Mutating a minibinder against an AsnC family transcriptional regulator

The target, an AsnC family transcriptional regulator from Loktanella: MLDDKDRALLRRLQADPSLTVPELAALAGVTAGQAARRLDRMTDQGLIRGQTAVIDWAKLGYPLQVSLRVTLDKTVPSAFDAFLAAAREVAEVLEIQTFLGRVDVRLVLVARDLKHYQTLYRDRILALPHIADIEALMDVAAVKSDERLPL

The starting design, a 66-residue minibinder: GSIQIYHTQPTEYELFPSPDVDYDELLREAKKLGFSPTEDGDFRLDKKFSFDFLYKVYDMAKEVLQ

Co-folded model of the target and the binder:
Amino acid sequence: MLDDKDRALLRRLQADPSLTVPELAALAGVTAGQAARRLDRMTDQGLIRGQTAVIDWAKLGYPLQVSLRVTLDKTVPSAFDAFLAAAREVAEVLEIQTFLGRVDVRLVLVARDLKHYQTLYRDRILALPHIADIEALMDVAAVKSDERLPL
Amino acid sequence: GSIQIYHTQPTEYELFPSPDVDYDELLREAKKLGFSPTEDGDFRLDKKFSFDFLYKVYDMAKEVLQ
Repeated sequence: MLDDKDRALLRRLQADPSLTVPELAALAGVTAGQAARRLDRMTDQGLIRGQTAVIDWAKLGYPLQVSLRVTLDKTVPSAFDAFLAAAREVAEVLEIQTFLGRVDVRLVLVARDLKHYQTLYRDRILALPHIADIEALMDVAAVKSDERLPL
Repeated sequence: GSIQIYHTQPTEYELFPSPDVDYDELLREAKKLGFSPTEDGDFRLDKKFSFDFLYKVYDMAKEVLQ
């Protein structure tokens, strides 16, 4: 059961994941040691699953982003586990989400260009086990090679 | 601006332009590839999927967005 100090730490961490443990502790009204123990417990309990950087993959040479919506052959008892295990091995797949509807899994992948996407699709994606159907949504955006929004 | 290109096997392409895309230019260029406009401002084409054609759609989208 979460207490008020646990909730305070979570609110601050959610609002600013870059805060250090001493900073979180000060904001939540606990010692740094207490904050560390509470954060470790919440991580062990699965309440905190981690943090991730938001990366602009287009600036790193991966401007194509494709969302794949995959329907699996549900007549195979282990289809989900087999598919997910294989999908995790594809380096260009950045996100995997699971669902309880017609679409079973959403993959977010990035590619350098259409040739790279074609190679990934043919050699890696279609090789994933137990696929019954795939729908793809590819984002194409204007390239602002020289500019960012002024801030 | 952006254009989302939807493709599925075996036979469907759709284009979903963001509101700031030059609609008249997109309409003109997408029609050359066989797309038809919908009442929602999107575009649809029933055509067997191939990467060769996807390349043409992608190149058209990039040009419209310039």

The site has two parts. The binder's first strand pairs with a target strand through backbone hydrogen bonds to Ala136, Met138 and Val140. Beside it, the binder's second helix covers target Met138 and Val140 and meets a helical patch made of target Leu114, Tyr117, Gln118 and Tyr121.

All structures and binding outcomes here are computed, and none is measured. Each round mutates the template, meaning the best binder so far, and is compared with it.

Round 1 makes Q4L in the first strand, where Gln4 rests on target Leu137 and hydrogen bonds to target Asp139. The mutation renders the binder neither more nor less potent in the prediction. Leu4 lies against Asp139 without the hydrogen bond, which suggests that this bond adds little, or that the new packing makes up for it. The template stays.

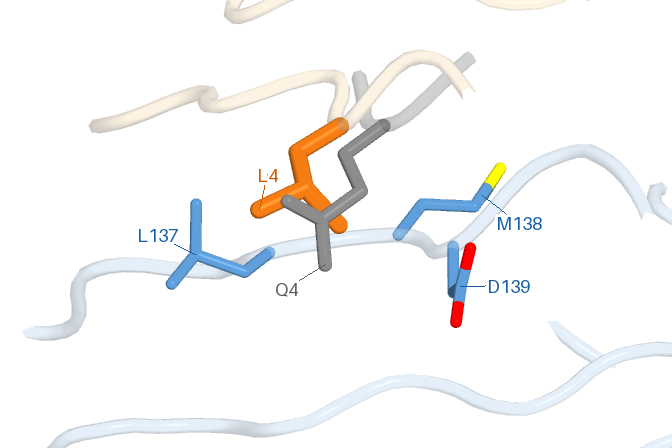
Q4L near target Leu137, Met138 and Asp139, with the old side chain gray, the new one orange and target residues blue. Only one of the repeated predictions is pictured each time, with dashes for its possible hydrogen bonds; the description keeps to bonds found in a majority of the models.

Round 2 makes I3V. Ile3, also in the first strand, shares a backbone hydrogen bond with target Val140. Judged against the template, I3V confers essentially no change in predicted binding. Val3 keeps the bond, and since both side chains are beta-branched and suit a strand, losing a carbon probably costs little. Ile3 is retained.

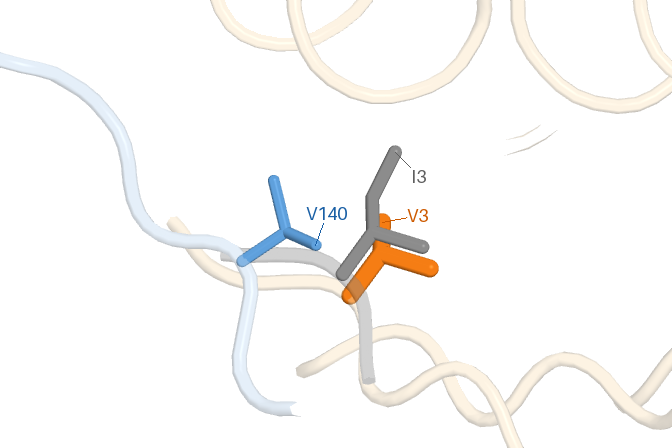
I3V beside target Val140.

Round 3 combines T8L, F16D and F51L. Thr8, at the end of the first strand, hydrogen bonds to the backbone of target Ile134 and touches target Glu135. Phe16, in the second strand, covers target Leu137, and Phe51, in the second helix, sits against target Tyr117, Gln118 and Tyr121. What the trio does to predicted binding is weaken it greatly, and it is dropped. The variant cannot be placed reliably, so its contacts are unknown. A charge next to Leu137, a smaller residue at the tyrosines and the loss of the threonine hydroxyl could each contribute.

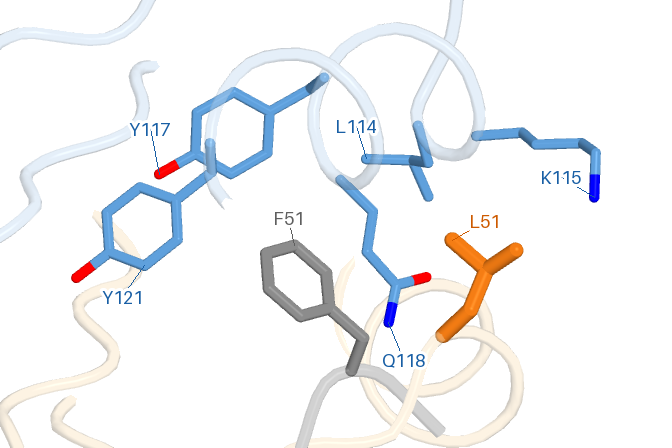
F51L among target Leu114, Lys115, Tyr117, Gln118 and Tyr121.

Round 4 makes L45K in the fourth strand, where Leu45 has no lasting contact with the target. The computed binding call is about unchanged relative to the template. Lys45 finds no steady partner either, likely because the position lies away from the interface. The mutation is not carried forward.

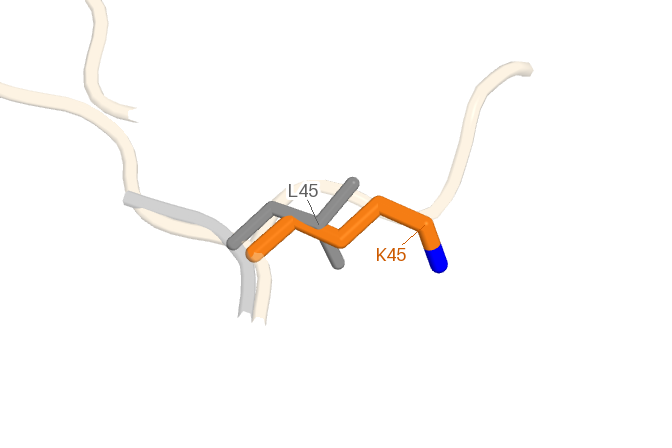
L45K, with no target residue near enough to draw.

Round 5 combines I3F, I5V and L54Q. Ile3 pairs with the backbone of target Val140, while Ile5 pairs with target Met138 and leans on Val140. Leu54, in the second helix, contacts target Tyr117. These mutations are predicted to render the binder far less potent, so the template stands. No trustworthy bound arrangement emerges. Shortening residue 5 and making residue 54 polar may loosen the nonpolar packing where strand and helix meet the target, though the bulkier Phe3 could also be responsible.

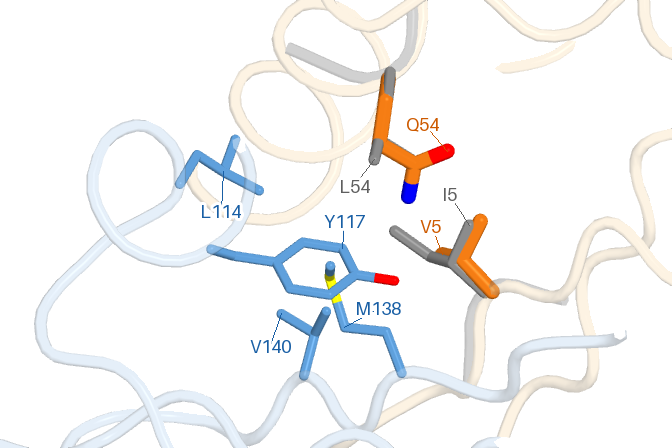
I5V and L54Q, laid onto the template's pose, near target Leu114, Tyr117, Met138 and Val140.

Round 6 pairs P10D with K62E. Pro10, in the loop after the first strand, makes no consistent target contact, and Lys62, in the second helix, only grazes target Val140 and Val143. Judged against the template, the pair confers a large improvement in predicted binding and becomes the new template. Asp10 has no steady partner, Glu62 just brushes Val140, and binder Thr8 stops packing against target Glu135, so the contacts do not explain the gain. A change in loop geometry or overall charge is possible, but neither mutation is tested alone.

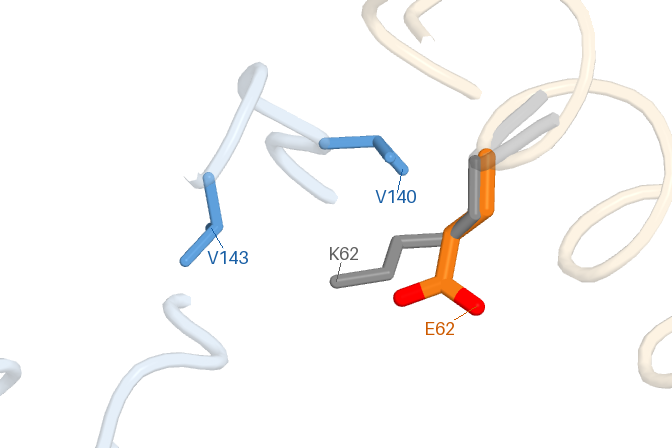
K62E near target Val140 and Val143.

Round 7 pairs I5T with H7Y in the first strand. Ile5 bonds to the backbone of target Met138 and touches target Val140. His7 pairs with and rests on target Ala136, and hydrogen bonds to target Tyr117. The modelled effect is to weaken binding sharply, and both mutations are discarded. With no dependable pose, the cause can only be inferred: threonine brings a hydroxyl into a nonpolar spot, and tyrosine may be too long to reproduce the histidine's hydrogen bond.

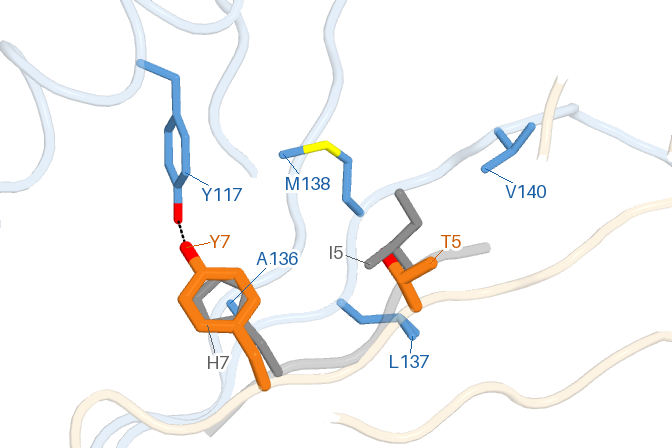
H7Y and I5T with target Tyr117, Ala136, Leu137, Met138 and Val140.

Round 8 makes F51W, at the helix position where Phe51 meets target Tyr117, Gln118 and Tyr121. The predicted binding call is improved, and Trp51 joins the template. It touches the same target residues, and its larger ring probably covers them more fully. Neighboring contacts shift too. Binder Ile5 and Leu54 now pack against target Met138, while Leu54 leaves target Tyr117 and binder Tyr58 leaves target Leu64.

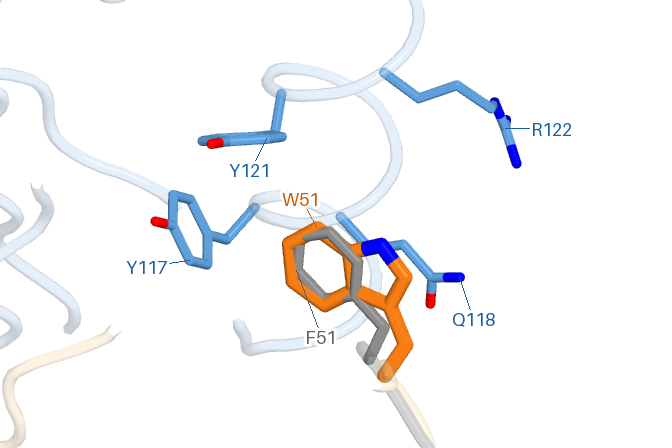
F51W against target Tyr117, Gln118, Tyr121 and Arg122.

Round 9 pairs Y6E with W51F. In this template, Tyr6 of the first strand lies against target Glu135, and Trp51 covers target Tyr117, Gln118 and Tyr121. The pair renders the binder less potent in the prediction and is not kept. Glu6 puts a negative charge close to Glu135, where repulsion is likely. Phe51 keeps the same partners with a smaller ring. Binder His7 gains contact with target Tyr121 and binder Leu54 with target Tyr117, but Ile5 loses its packing on target Met138. Both mutations plausibly share the cost.

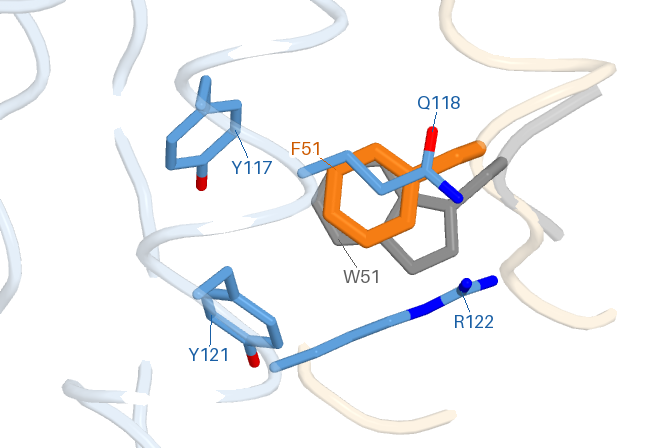
W51F against target Tyr117, Gln118, Tyr121 and Arg122.

Round 10 pairs Q4I with Y55I. Gln4 touches target Leu137 and hydrogen bonds to target Asp139. Tyr55, in the second helix, touches target Leu114 and hydrogen bonds to target Gln118. Compared with the template, the pair confers no clear change in computed binding and is left behind. The isoleucines keep the leucine contacts and give up the hydrogen bonds. Binder Gln9 reaches target Tyr121 and binder Tyr58 regains target Leu64, while binder Phe16 comes off Leu137. The hydrogen bonds appear dispensable, although these shifts may mask a cost.

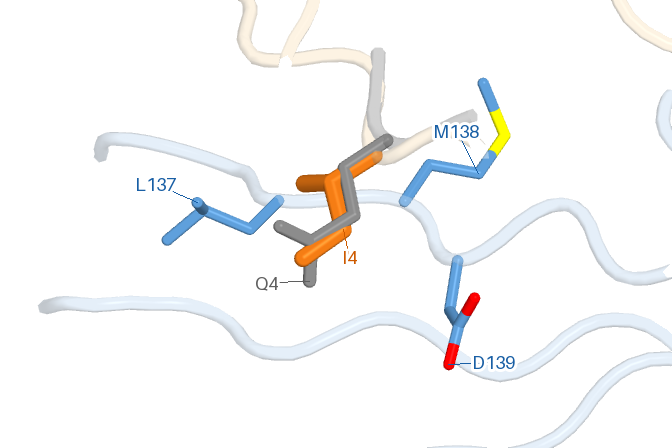
Q4I near target Leu137, Met138 and Asp139.

Round 11 combines I3E, H7N and L54Y. Ile3 pairs with target Val140, His7 engages target Ala136 and Tyr117, and Leu54 rests on target Met138. What these mutations do to predicted binding is weaken it severely, leaving the template in place. The complex is too uncertain for contacts to be read. Glutamate and asparagine may support the strand less well, and tyrosine may crowd Met138, but their effects cannot be separated.

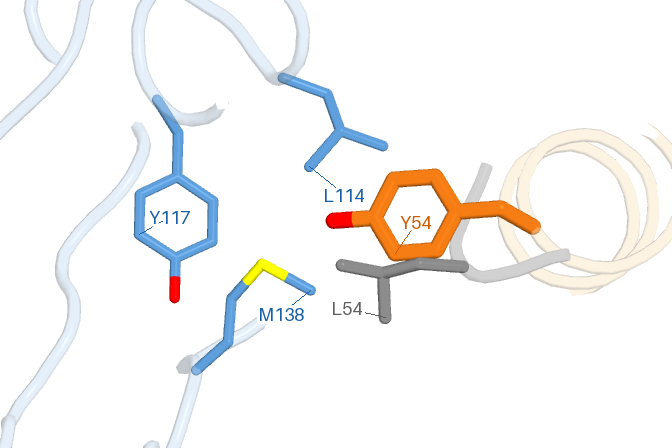
L54Y, laid onto the template's pose, near target Leu114, Tyr117 and Met138.

Round 12 combines E29R, A61V and E62K. Glu29, in the first helix, has no regular target contact. In the second helix, Ala61 sits against target Val140 and Glu62 skims it. The computed call is improved binding, and all three mutations enter the template. Val61 contacts Val140, Lys62 hardly reaches it, and Arg29 has no steady partner, while binder Gln9 gains packing on target Ile134. Valine may fill the space by Val140 better than alanine, though nothing isolates it. The return to Lys62 hints that the gain in round 6 does not require glutamate there.

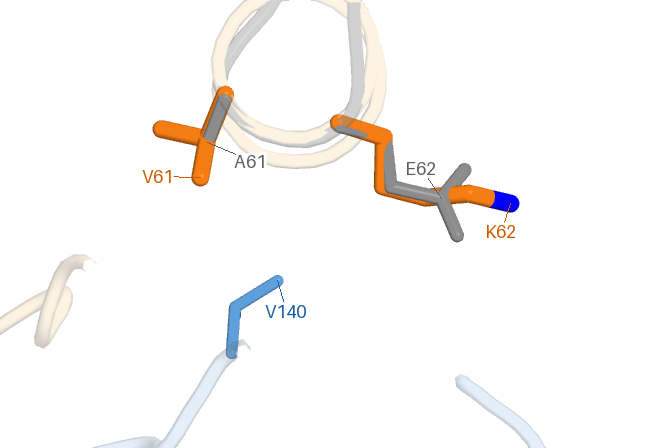
A61V and E62K beside target Val140, with the old binder laid onto the new pose.

Round 13 combines I3V, Q4M and F16I. Ile3 pairs with target Val140, Gln4 and Phe16 both touch target Leu137, and Gln4 also bonds to target Asp139. The set is expected to render the binder less potent and is dropped. Val3 keeps its backbone bond and Met4 lies across Leu137 and Asp139, but Ile16 scarcely reaches Leu137. Binder Ile5 also loses its packing on target Met138, and binder Tyr6 its hydrogen bond to target Glu135. Since I3V and other nonpolar residues at position 4 are tolerated earlier, the lost ring at 16 is a reasonable but unproven suspect.

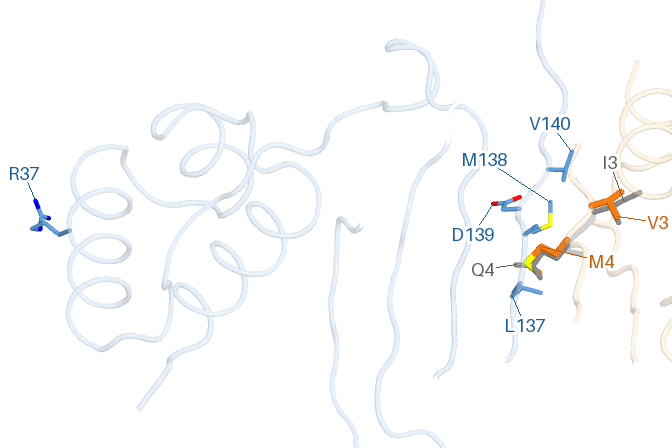
Q4M and I3V with target Arg37, Leu137, Met138, Asp139 and Val140.

Round 14 pairs F16M with W51F. Phe16 covers target Leu137, and Trp51 lies on target Tyr117, Gln118 and Tyr121. Judged against the template, the pair confers diminished predicted binding and is not adopted. Met16 makes only glancing contact with Leu137, and binder Tyr6 slips off that residue as well. Phe51 keeps the tryptophan's partners. Undoing the gain of round 8 could account for the result by itself, so the share due to Met16 is uncertain.

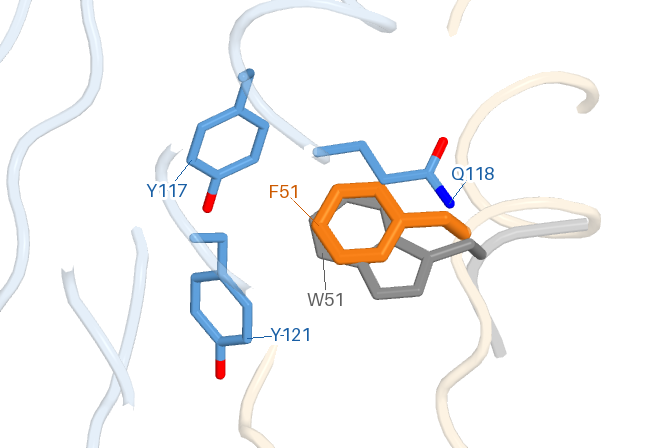
W51F beside target Tyr117, Gln118 and Tyr121.

Round 15 pairs Q4N with Y6Q. Gln4 contacts target Leu137 and Asp139, while Tyr6 hydrogen bonds to target Glu135 and lies over both Glu135 and Leu137. The predicted effect is to weaken binding greatly, so the template holds. Asn4 still touches Leu137 but loses the Asp139 bond. Gln6 touches Leu137 and bonds to target Arg69, leaving Glu135. Because the Asp139 bond is lost without evident harm in rounds 1 and 10, the missing tyrosine ring is a likelier cause, perhaps together with asparagine's low preference for strands.

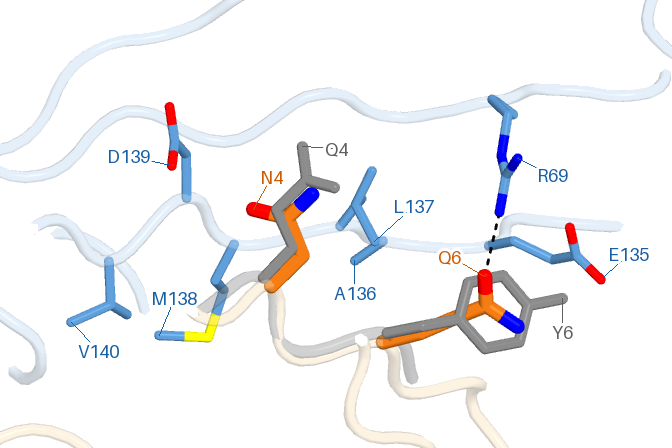
Y6Q and Q4N with target Arg69 and the strand from Glu135 to Val140.

Round 16 makes L65H at the end of the second helix, where Leu65 nestles against target Val140, Ala141 and Ala142. The modelled binding call is weakened relative to the template, and Leu65 stays. His65 keeps those contacts and adds a hydrogen bond to the Val140 backbone, while binder Tyr6 loses its packing on target Leu137. The added bond apparently does not repay the cost of placing a polar ring on a nonpolar patch.

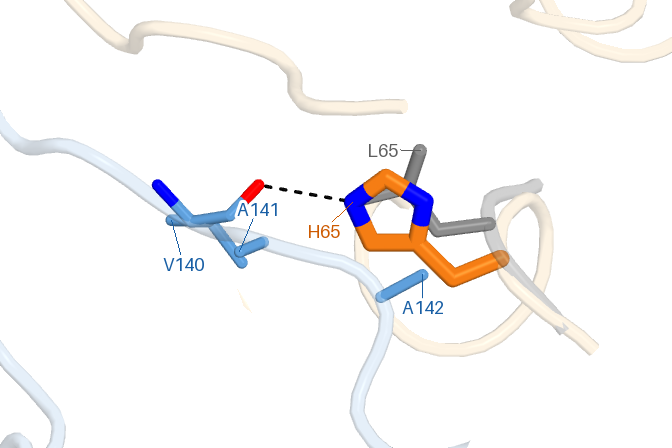
L65H against target Val140, Ala141 and Ala142.

Round 17 makes E14R in the second strand, where Glu14 has no persistent target contact. The mutation renders the binder about as potent as before in the prediction, and is not kept. Arg14 forms no steady contact either, which probably explains why reversing the charge matters so little.

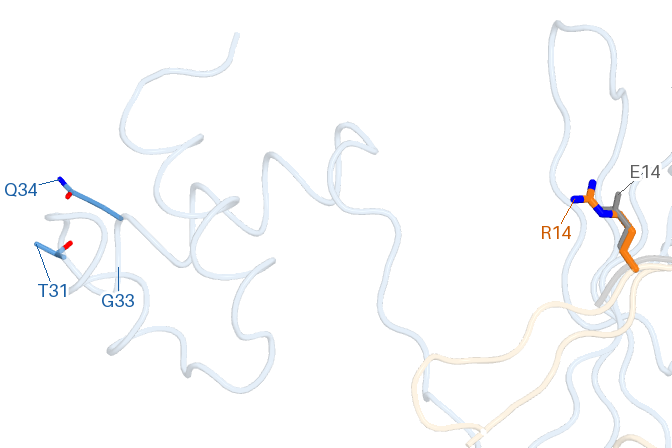
E14R with target Thr31, Gly33 and Gln34.

The best design overall is the template from round 12. It carries P10D, E29R, F51W and A61V, has a confidently modelled interface, and is predicted to bind far better than the starting design.

Its sequence: GSIQIYHTQDTEYELFPSPDVDYDELLRRAKKLGFSPTEDGDFRLDKKFSWDFLYKVYDMVKEVLQ

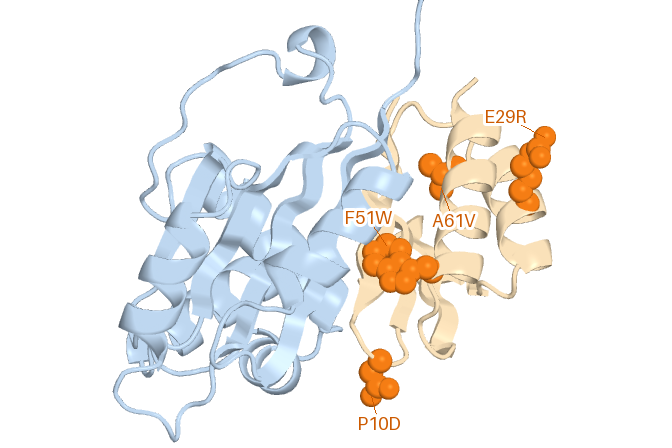
The final complex, with the target pale blue, the binder pale orange and side chains that differ from the start as orange spheres.

The predictions favor a binder whose first strand pairs with the target backbone through positions 3, 5 and 7. Isoleucine or valine serves at 3. The best design keeps nonpolar Ile5 on target Met138 and Val140, and His7 bonded to target Tyr117. Every variant that changes Ile5, His7 or the helix residue Leu54 fares far worse, though always with other mutations present. Over target Glu135 and Leu137, the favored binder residues are the aromatic Tyr6 and Phe16, again on evidence from combined mutations, while position 4 accepts glutamine, leucine or isoleucine.

On the binder's second helix, the clearest predicted preference is for tryptophan at 51, against target Tyr117, Gln118 and Tyr121. Binder Leu54, Tyr58, Val61 and Leu65 supply a largely nonpolar cover for target Met138 and Val140, and position 55 appears able to do without its hydrogen bond while it packs against target Leu114. Binder Asp10 and Arg29 accompany gains that their contacts do not explain. The predictions argue against an acidic residue beside target Glu135, smaller or polar replacements for the aromatics at 6, 16 and 51, and polar side chains on the nonpolar patch around target Val140, even when they add a hydrogen bond.